# What a minibinder needs to hold the DUF5376 family protein from Moraxella

The target is a DUF5376 family protein from Moraxella, and the binder is a single chain of 64 residues.

Target sequence: MNINFFYKESETFKDGVFRPIAVCDGINKNYEIFCEYISELDIEFTKNIICNINESNFSFNISSESWGCEIDGDFIKIYFLYDEENPDYTSFISLNDFKFIINAWMDFLVKEDRNGVRLSLNSP

Starting binder, the first reference: MTVRQVLRLLAKAKDLGQKRYLVKKALKIFKNMKDPDEKERVMRILAFLVRQHKGEIDIEEIRQ

Every structure and binding outcome here is computed, not measured, so read each one as a model's prediction rather than a laboratory finding.

## 1. Gln5 to Glu with Phe48 to Ala

In the binder's first helix, Gln5 has no steady contact with the target. Phe48, in the third helix, lies against the target's Glu36, Trp67, Phe80 and Tyr89. Could Gln5 to Glu together with Phe48 to Ala weaken the interaction with the target?

Yes, the pair is predicted to weaken it greatly, and the reference stays as it is. The model no longer settles on a trustworthy placement, so there are no new contacts to read. A likely reason is that Ala48 is too small to replace the aromatic ring, though the two edits are not separated here.

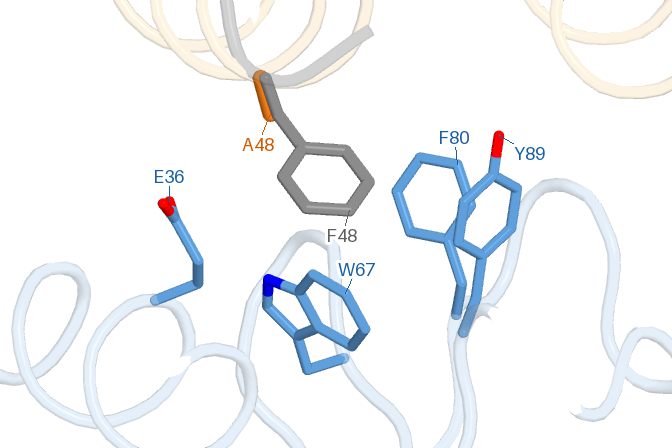
Phe48 to Ala, laid onto the earlier design's pose: old side chain gray, new one orange, and the target's Glu36, Trp67, Phe80 and Tyr89 blue. Throughout, dashed lines are the polar contacts of just the one model drawn; the description keeps to bonds found in a majority of the models.

## 2. Lys19 to Ala, Phe48 to Pro and Gln52 to Lys

The reference still has Phe48 among the target's Glu36, Trp67, Phe80 and Tyr89. One turn further along the same helix, Gln52 rests on Tyr89, while Lys19 in the second helix touches nothing steadily. For binding to the target, is the mutant with Lys19 to Ala, Phe48 to Pro and Gln52 to Lys an upgrade or a downgrade?

A downgrade, and a large one by prediction; the reference is kept. Again the model gives no reliable placement. Proline tends to disrupt a helix and also removes the aromatic ring, which may explain much of the loss, but three edits arrive together and none can be blamed alone.

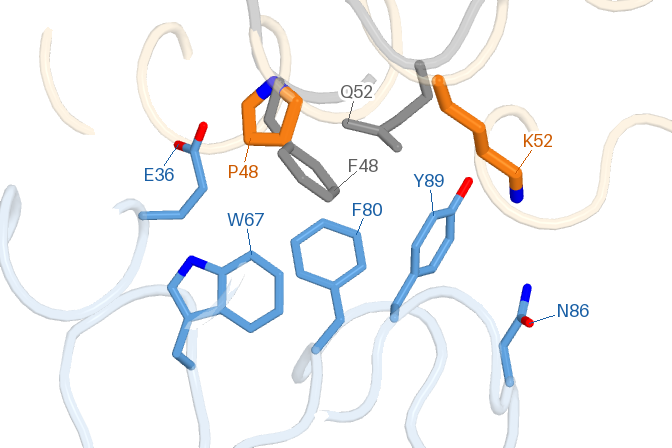
Phe48 to Pro and Gln52 to Lys, laid onto the earlier design's pose, with the target's Glu36, Trp67, Phe80, Asn86 and Tyr89.

## 3. Leu7 to Glu

Leu7 sits in the first helix and makes nonpolar contact with the target's Tyr82. Would it be possible to say how binding shifts, if at all, when this one residue goes from Leu7 to Glu?

It shifts sharply downward in the prediction, so Leu7 remains in the reference. The mutant has no dependable modelled pose. The probable cause is that a charged side chain replaces a greasy one where the neighbor is an aromatic ring.

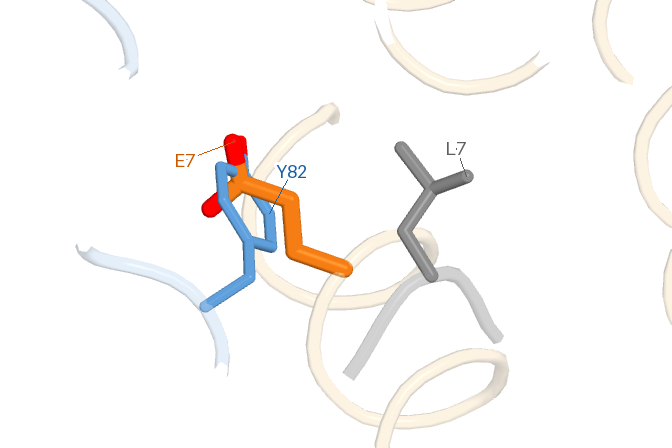
Leu7 to Glu, laid onto the earlier design's pose, beside the target's Tyr82.

## 4. Ala11 to Gly, Met43 to Phe and Ala47 to Glu

Ala11, in the first helix, touches the target's Tyr82. In the third helix, Met43 covers Ser10, Phe13 and Arg19 of the target, and Ala47 meets Thr12 and Phe13. Give a call on Ala11 to Gly, Met43 to Phe and Ala47 to Glu as a set: keep, cut, or indifferent?

Keep; predicted binding improves, and all three edits pass into the new reference. Phe43 covers the same three target residues as Met43 did. Glu47 adds hydrogen bonds to Ser10 and Thr12, while Gly11 has only slight contact with Tyr82 and Asp83. Elsewhere, the binder's Arg4 gains a salt bridge with Glu65, and its Lys12 loses one with Asp83. The new polar contacts of Glu47 plausibly help, but the set cannot be divided into individual credits.

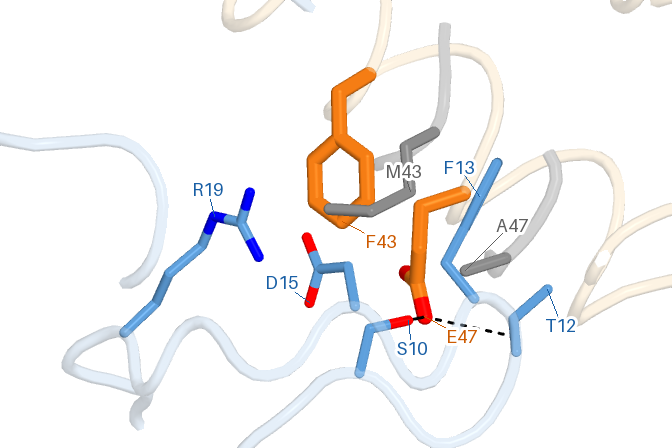
Met43 to Phe and Ala47 to Glu, with the target's Ser10, Thr12, Phe13, Asp15 and Arg19.

## 5. Phe43 to Trp

Phe43 now lies over the target's Ser10, Phe13 and Arg19. True or false: exchanging Phe43 to Trp, a larger aromatic, makes the binder a weaker binder of the target?

True, it is predicted to become weaker, and Phe43 stays. Trp43 keeps no steady contact with the target, and the neighboring Glu47 no longer rests against Ser10. Trp is bulkier than Phe, so the likeliest explanation is that it does not fit the space available.

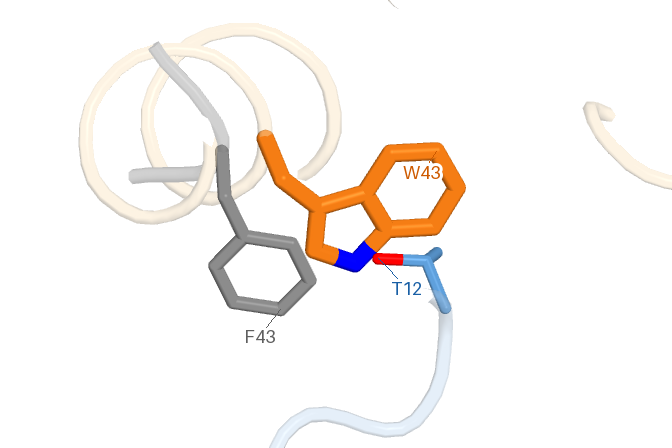
Phe43 to Trp, with the old binder laid onto the new pose, near the target's Thr12.

## 6. Leu7 to Met, Arg44 to Lys and Gln52 to Lys

In the reference, Leu7 covers the target's Tyr82 and Gln52 covers Tyr89. Arg44, in the third helix, leans on the target's Glu40 but also sits close to Arg19, which has the same charge. Claim: the mutant with Leu7 to Met, Arg44 to Lys and Gln52 to Lys binds the target about as well as the reference. True or false?

False; the mutant is predicted to bind worse, and none of the edits is carried forward. Met7 has only marginal contact with Tyr82, whereas Lys44 still leans on Glu40 and Lys52 still meets Tyr89. The thinner contact at position 7 may be what costs binding, although this mutant cannot isolate it.

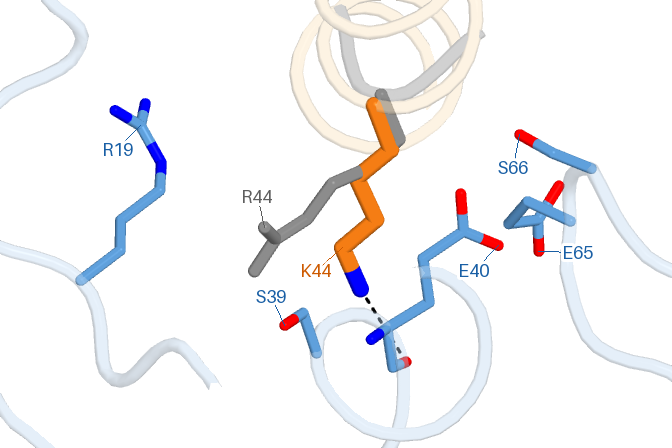
Arg44 to Lys, with the target's Arg19, Ser39, Glu40, Glu65 and Ser66.

## 7. Arg44 to Tyr and Arg63 to Met

Arg44 remains near the target's Arg19 and against Glu40. Arg63, in the fourth helix, hydrogen-bonds to the backbone of the target's Glu11 and Thr12 and lies along Phe13 and Lys14, the latter also positively charged. Could Arg44 to Tyr with Arg63 to Met weaken the interaction with the target?

Unlikely; the pair is expected to strengthen it, and both edits join the reference. Tyr44 rests on Arg19 and Glu40, and Met63 keeps contact with Phe13. The backbone of the binder's Ile45 also gains a hydrogen bond to Ser66. Each edit removes a positive charge from beside another, which could account for the gain, but the share of each is unknown.

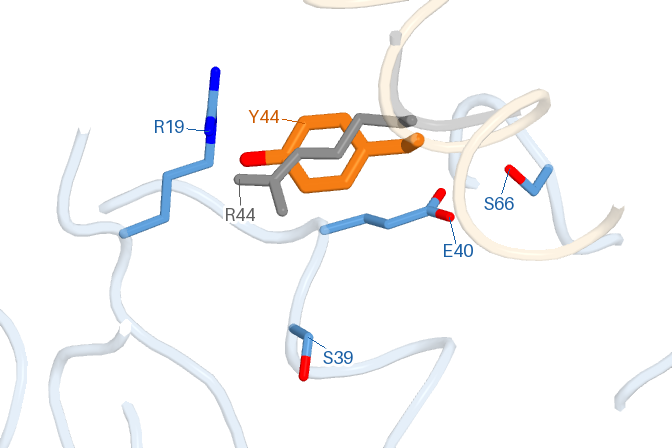
Arg44 to Tyr, with the target's Arg19, Ser39, Glu40 and Ser66.

## 8. Arg8 to His, Phe48 to Tyr and Glu60 to Met

Arg8, in the first helix, lies against the target's Tyr82. Phe48 still fills the space among Glu36, Trp67, Phe80 and Tyr89, and Glu60 in the fourth helix has only fleeting contact with Lys14. Is the mutant with Arg8 to His, Phe48 to Tyr and Glu60 to Met an upgrade or a downgrade?

A downgrade, predicted to be large; the reference is unchanged. His8 still meets Tyr82, and Met60 touches nothing steadily. Tyr48 forms hydrogen bonds to Asp83 and Asn86, but its contacts with Glu36 and Trp67 are gone, as is the backbone hydrogen bond from Ile45 to Ser66. Perhaps the added hydroxyl suits this largely aromatic site poorly, though the edits remain entangled.

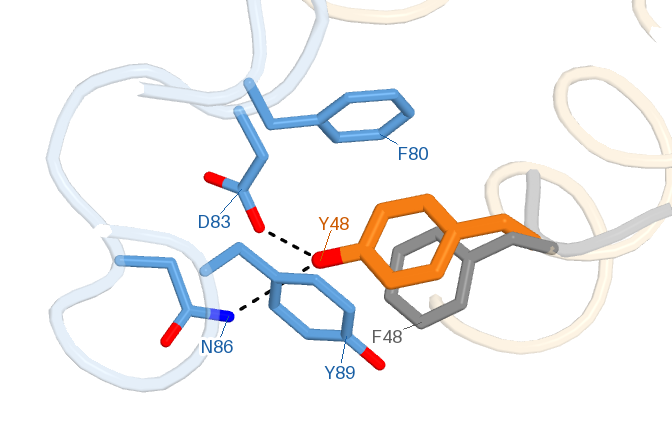
Phe48 to Tyr, with the old binder laid onto the new pose, near the target's Phe80, Asp83, Asn86 and Tyr89.

## 9. Gln52 to Lys

Gln52, near the end of the third helix, rests on the target's Tyr89. How does binding shift, if at all, with Gln52 to Lys as the only edit?

It doesn't shift noticeably in the prediction, and the reference keeps Gln52. Lys52 makes only slight contact with Tyr89. Gln52's own contact therefore seems to contribute little, so losing most of it costs little.

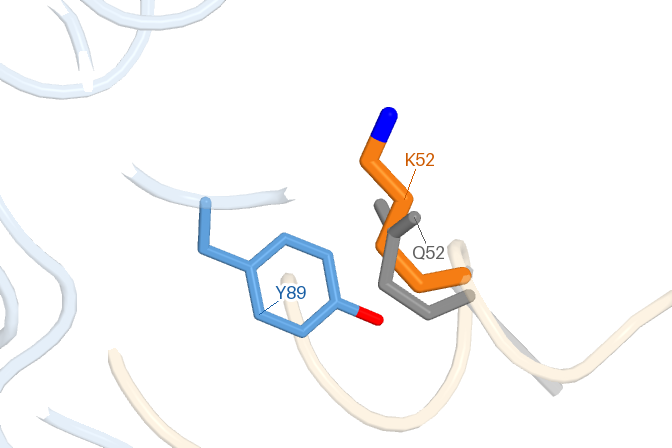
Gln52 to Lys, beside the target's Tyr89.

## 10. Leu27 to Val and Gln52 to Tyr

Leu27, in the second helix, presses on the target's Phe13, while Gln52 meets Tyr89. Give a call on Leu27 to Val with Gln52 to Tyr: keep, cut, or indifferent?

Cut; predicted binding worsens greatly, and the reference stands. Val27 has no steady contact with the target, whereas Tyr52 still reaches Tyr89. The backbone hydrogen bond from Ile45 to Ser66 also disappears. Val is shorter than Leu, which may leave Phe13 less well covered, but the effect of Tyr52 is not separated out.

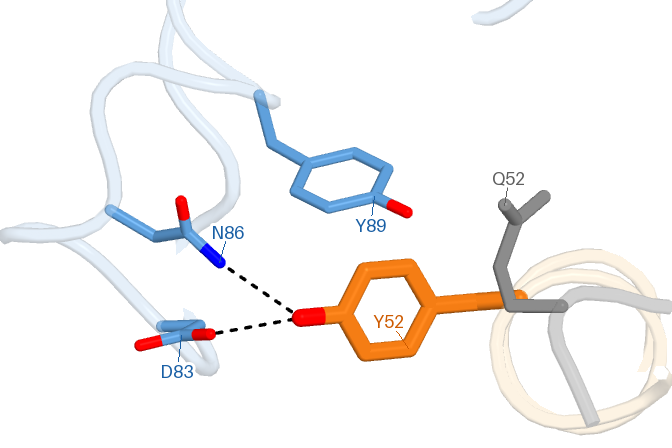
Gln52 to Tyr, with the target's Asp83, Asn86 and Tyr89.

## 11. Gln18 to Glu

Gln18, in the second helix, has no steady contact with the target. True or false: Gln18 to Glu makes the binder a weaker binder of the target?

False; its predicted binding barely shifts, and Gln18 is retained. Glu18 makes no steady contact either. A side chain that stays clear of the target, charged or not, probably has little influence on binding.

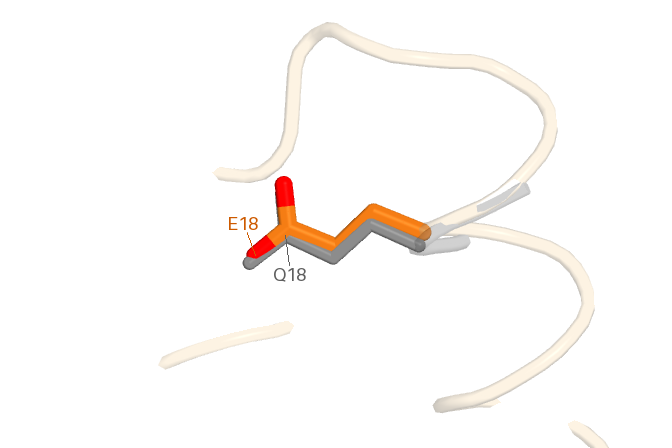
Gln18 to Glu, with no target residue close enough to be drawn.

## 12. Phe43 to Glu

Phe43 lies over the target's Ser10, Phe13 and Arg19. Claim: the mutant with Phe43 to Glu and the reference bind the target about equally. True or false?

False; the mutant is predicted to bind far worse, so Phe43 stays. Glu43 does form a salt bridge with Arg19 and still touches Phe13, but it sits close to Asp15, which is also negative. Meanwhile the binder's Glu40 loses its own salt bridge with Arg19. The new charge pair thus seems to replace an existing one while adding repulsion.

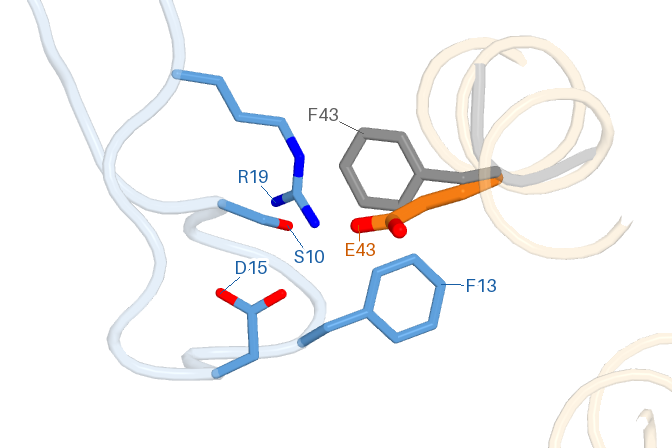
Phe43 to Glu, with the target's Ser10, Phe13, Asp15 and Arg19.

## 13. Gln52 to Val

Gln52 is again the residue in question, resting on the target's Tyr89. Could Gln52 to Val weaken the interaction with the target?

Unlikely; it is predicted to strengthen it, and Val52 enters the reference. Val52 still covers Tyr89. Further away, the binder's Leu10 gains contact with Tyr82, Lys19 forms a salt bridge with Asp83, and Ile45 reaches Phe80. A nonpolar side chain probably suits Tyr89's ring better than a polar one, though that does not explain the distant gains.

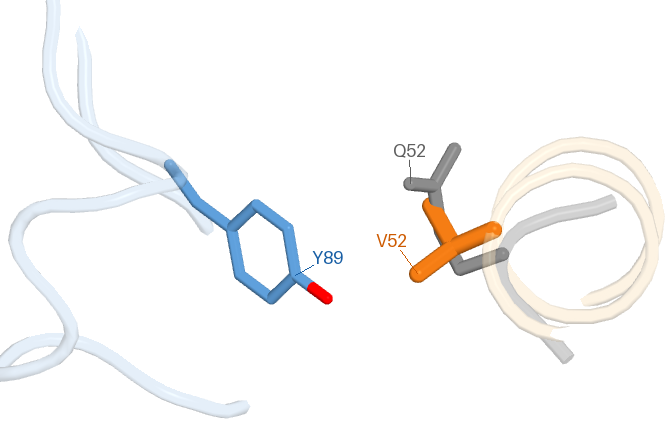
Gln52 to Val, beside the target's Tyr89.

## 14. Phe30 to Asn

Phe30, in the second helix, meets the target's Phe13. For binding to the target, is Phe30 to Asn an upgrade or a downgrade?

A downgrade, and a large one in the model; Phe30 is kept. No reliable placement remains from which to read contacts. The likely reason is that small, polar Asn makes a poor partner for an aromatic ring.

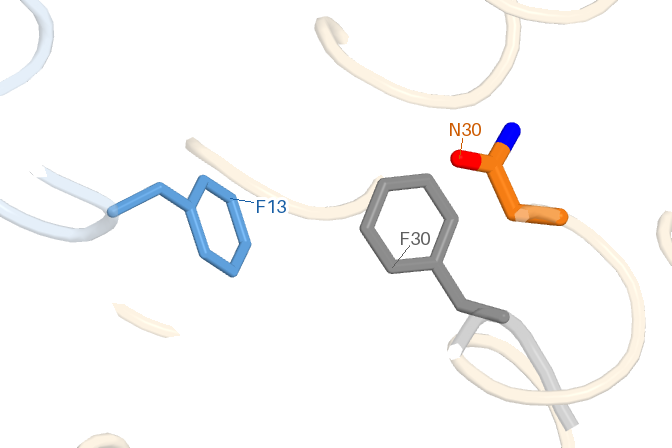
Phe30 to Asn, near the target's Phe13.

## 15. Phe43 to Met

Phe43 still covers the target's Ser10, Phe13 and Arg19. How does binding shift, if at all, when Phe43 to Met is made alone in the present reference?

It shifts strongly downward by prediction, and the reference keeps Phe43. Met43 touches Phe13 and Arg19 but not Ser10. Several contacts elsewhere vanish too, including Leu10 with Tyr82 and the salt bridge between Lys19 and Asp83. Met lacks an aromatic ring, which may matter here, but the contacts at position 43 alone hardly explain so large a drop.

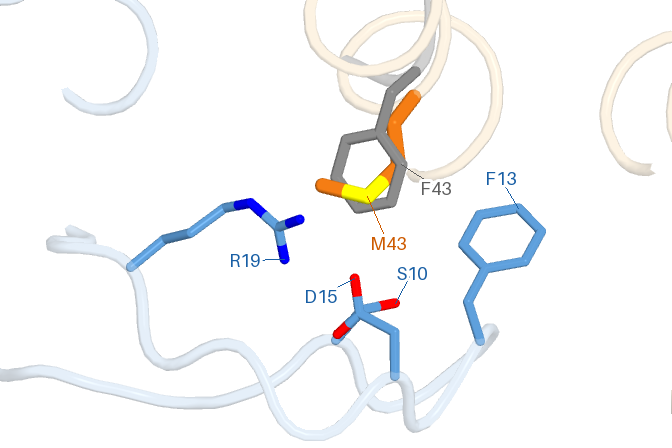
Phe43 to Met, with the target's Ser10, Phe13, Asp15 and Arg19.

## 16. Arg51 to Gln

Arg51, in the third helix, forms a salt bridge with the target's Glu36. Give a call on Arg51 to Gln: keep, cut, or indifferent?

Cut; predicted binding worsens greatly, and Arg51 remains. Gln51 has no steady contact with the target, and the binder's Leu10 and Ile45 lose their contacts with Tyr82 and Phe80. Gln carries no charge, so it cannot replace the salt bridge, which is the probable root of the loss.

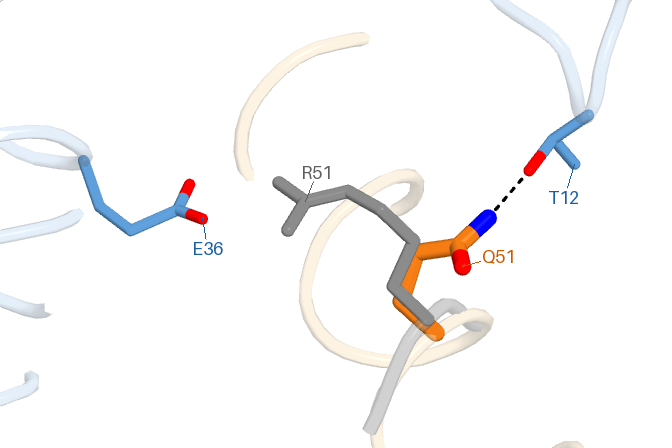
Arg51 to Gln, with the target's Thr12 and Glu36.

## 17. Ile45 to Asn

Ile45, in the third helix, touches the target's Ser66, Phe80 and Tyr82, and its backbone hydrogen-bonds to Ser66. True or false: Ile45 to Asn makes the binder a weaker binder of the target?

True, it is predicted to become weaker, and Ile45 stays. Asn45 keeps the backbone hydrogen bond, adds another to Ser66 and still meets Tyr82, but it loses Phe80. The extra polar contact apparently does not repay the lost nonpolar one.

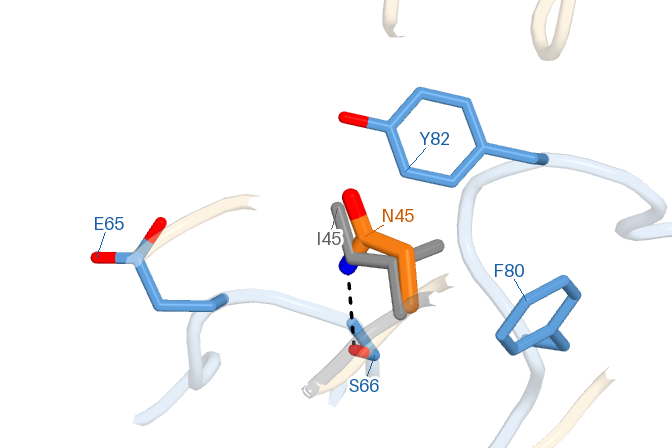
Ile45 to Asn, with the target's Glu65, Ser66, Phe80 and Tyr82.

## What this target wants from a binder

The best design overall is the reference set by Gln52 to Val. It carries Gly11, Phe43, Tyr44, Glu47, Val52 and Met63, and is predicted to bind far better than the start.

Final binder sequence: MTVRQVLRLLGKAKDLGQKRYLVKKALKIFKNMKDPDEKERVFYILEFLVRVHKGEIDIEEIMQ

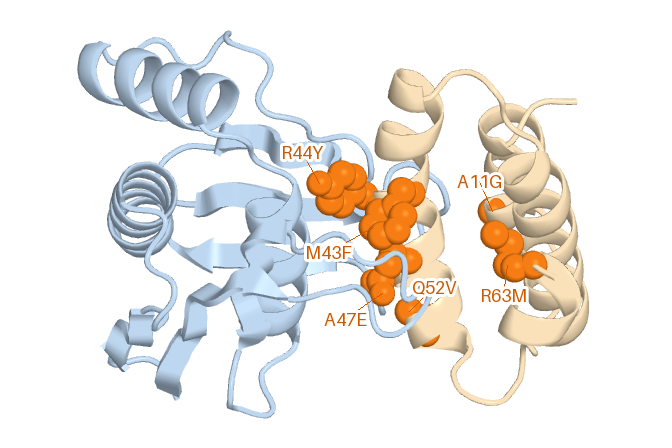
The whole final complex, with the target pale blue, the binder pale orange, and the side chains that differ from the start shown as orange spheres.

The predictions favor a third helix that carries most of the interface. Position 43 wants Phe: Trp, Glu and Met each do worse when tried alone. Position 48 appears to want Phe as well, facing Trp67, Phe80 and Tyr89, although every replacement there came with other edits. Position 45 favors a nonpolar residue, and position 51 a positive charge opposite Glu36. Position 52 is more forgiving: Lys alone changes little, while Val helps.

On the other helices, nonpolar residues suit the target's aromatic rings. Leu7 meets Tyr82, where Glu is poorly tolerated, and Phe30 meets Phe13, where Asn is. Leu27 probably belongs with them, but its only replacement was tested alongside another edit.

Charge needs matching to its surroundings. Glu40 pairs with Arg19, and Glu47 reaches Ser10 and Thr12 in a set that improves the prediction. Replacing Arg44 and Arg63, both near positive target residues, also helps as a pair. What to avoid, then, is a polar or charged side chain in place of a nonpolar one against the aromatic residues, even when it gains a hydrogen bond or salt bridge of its own.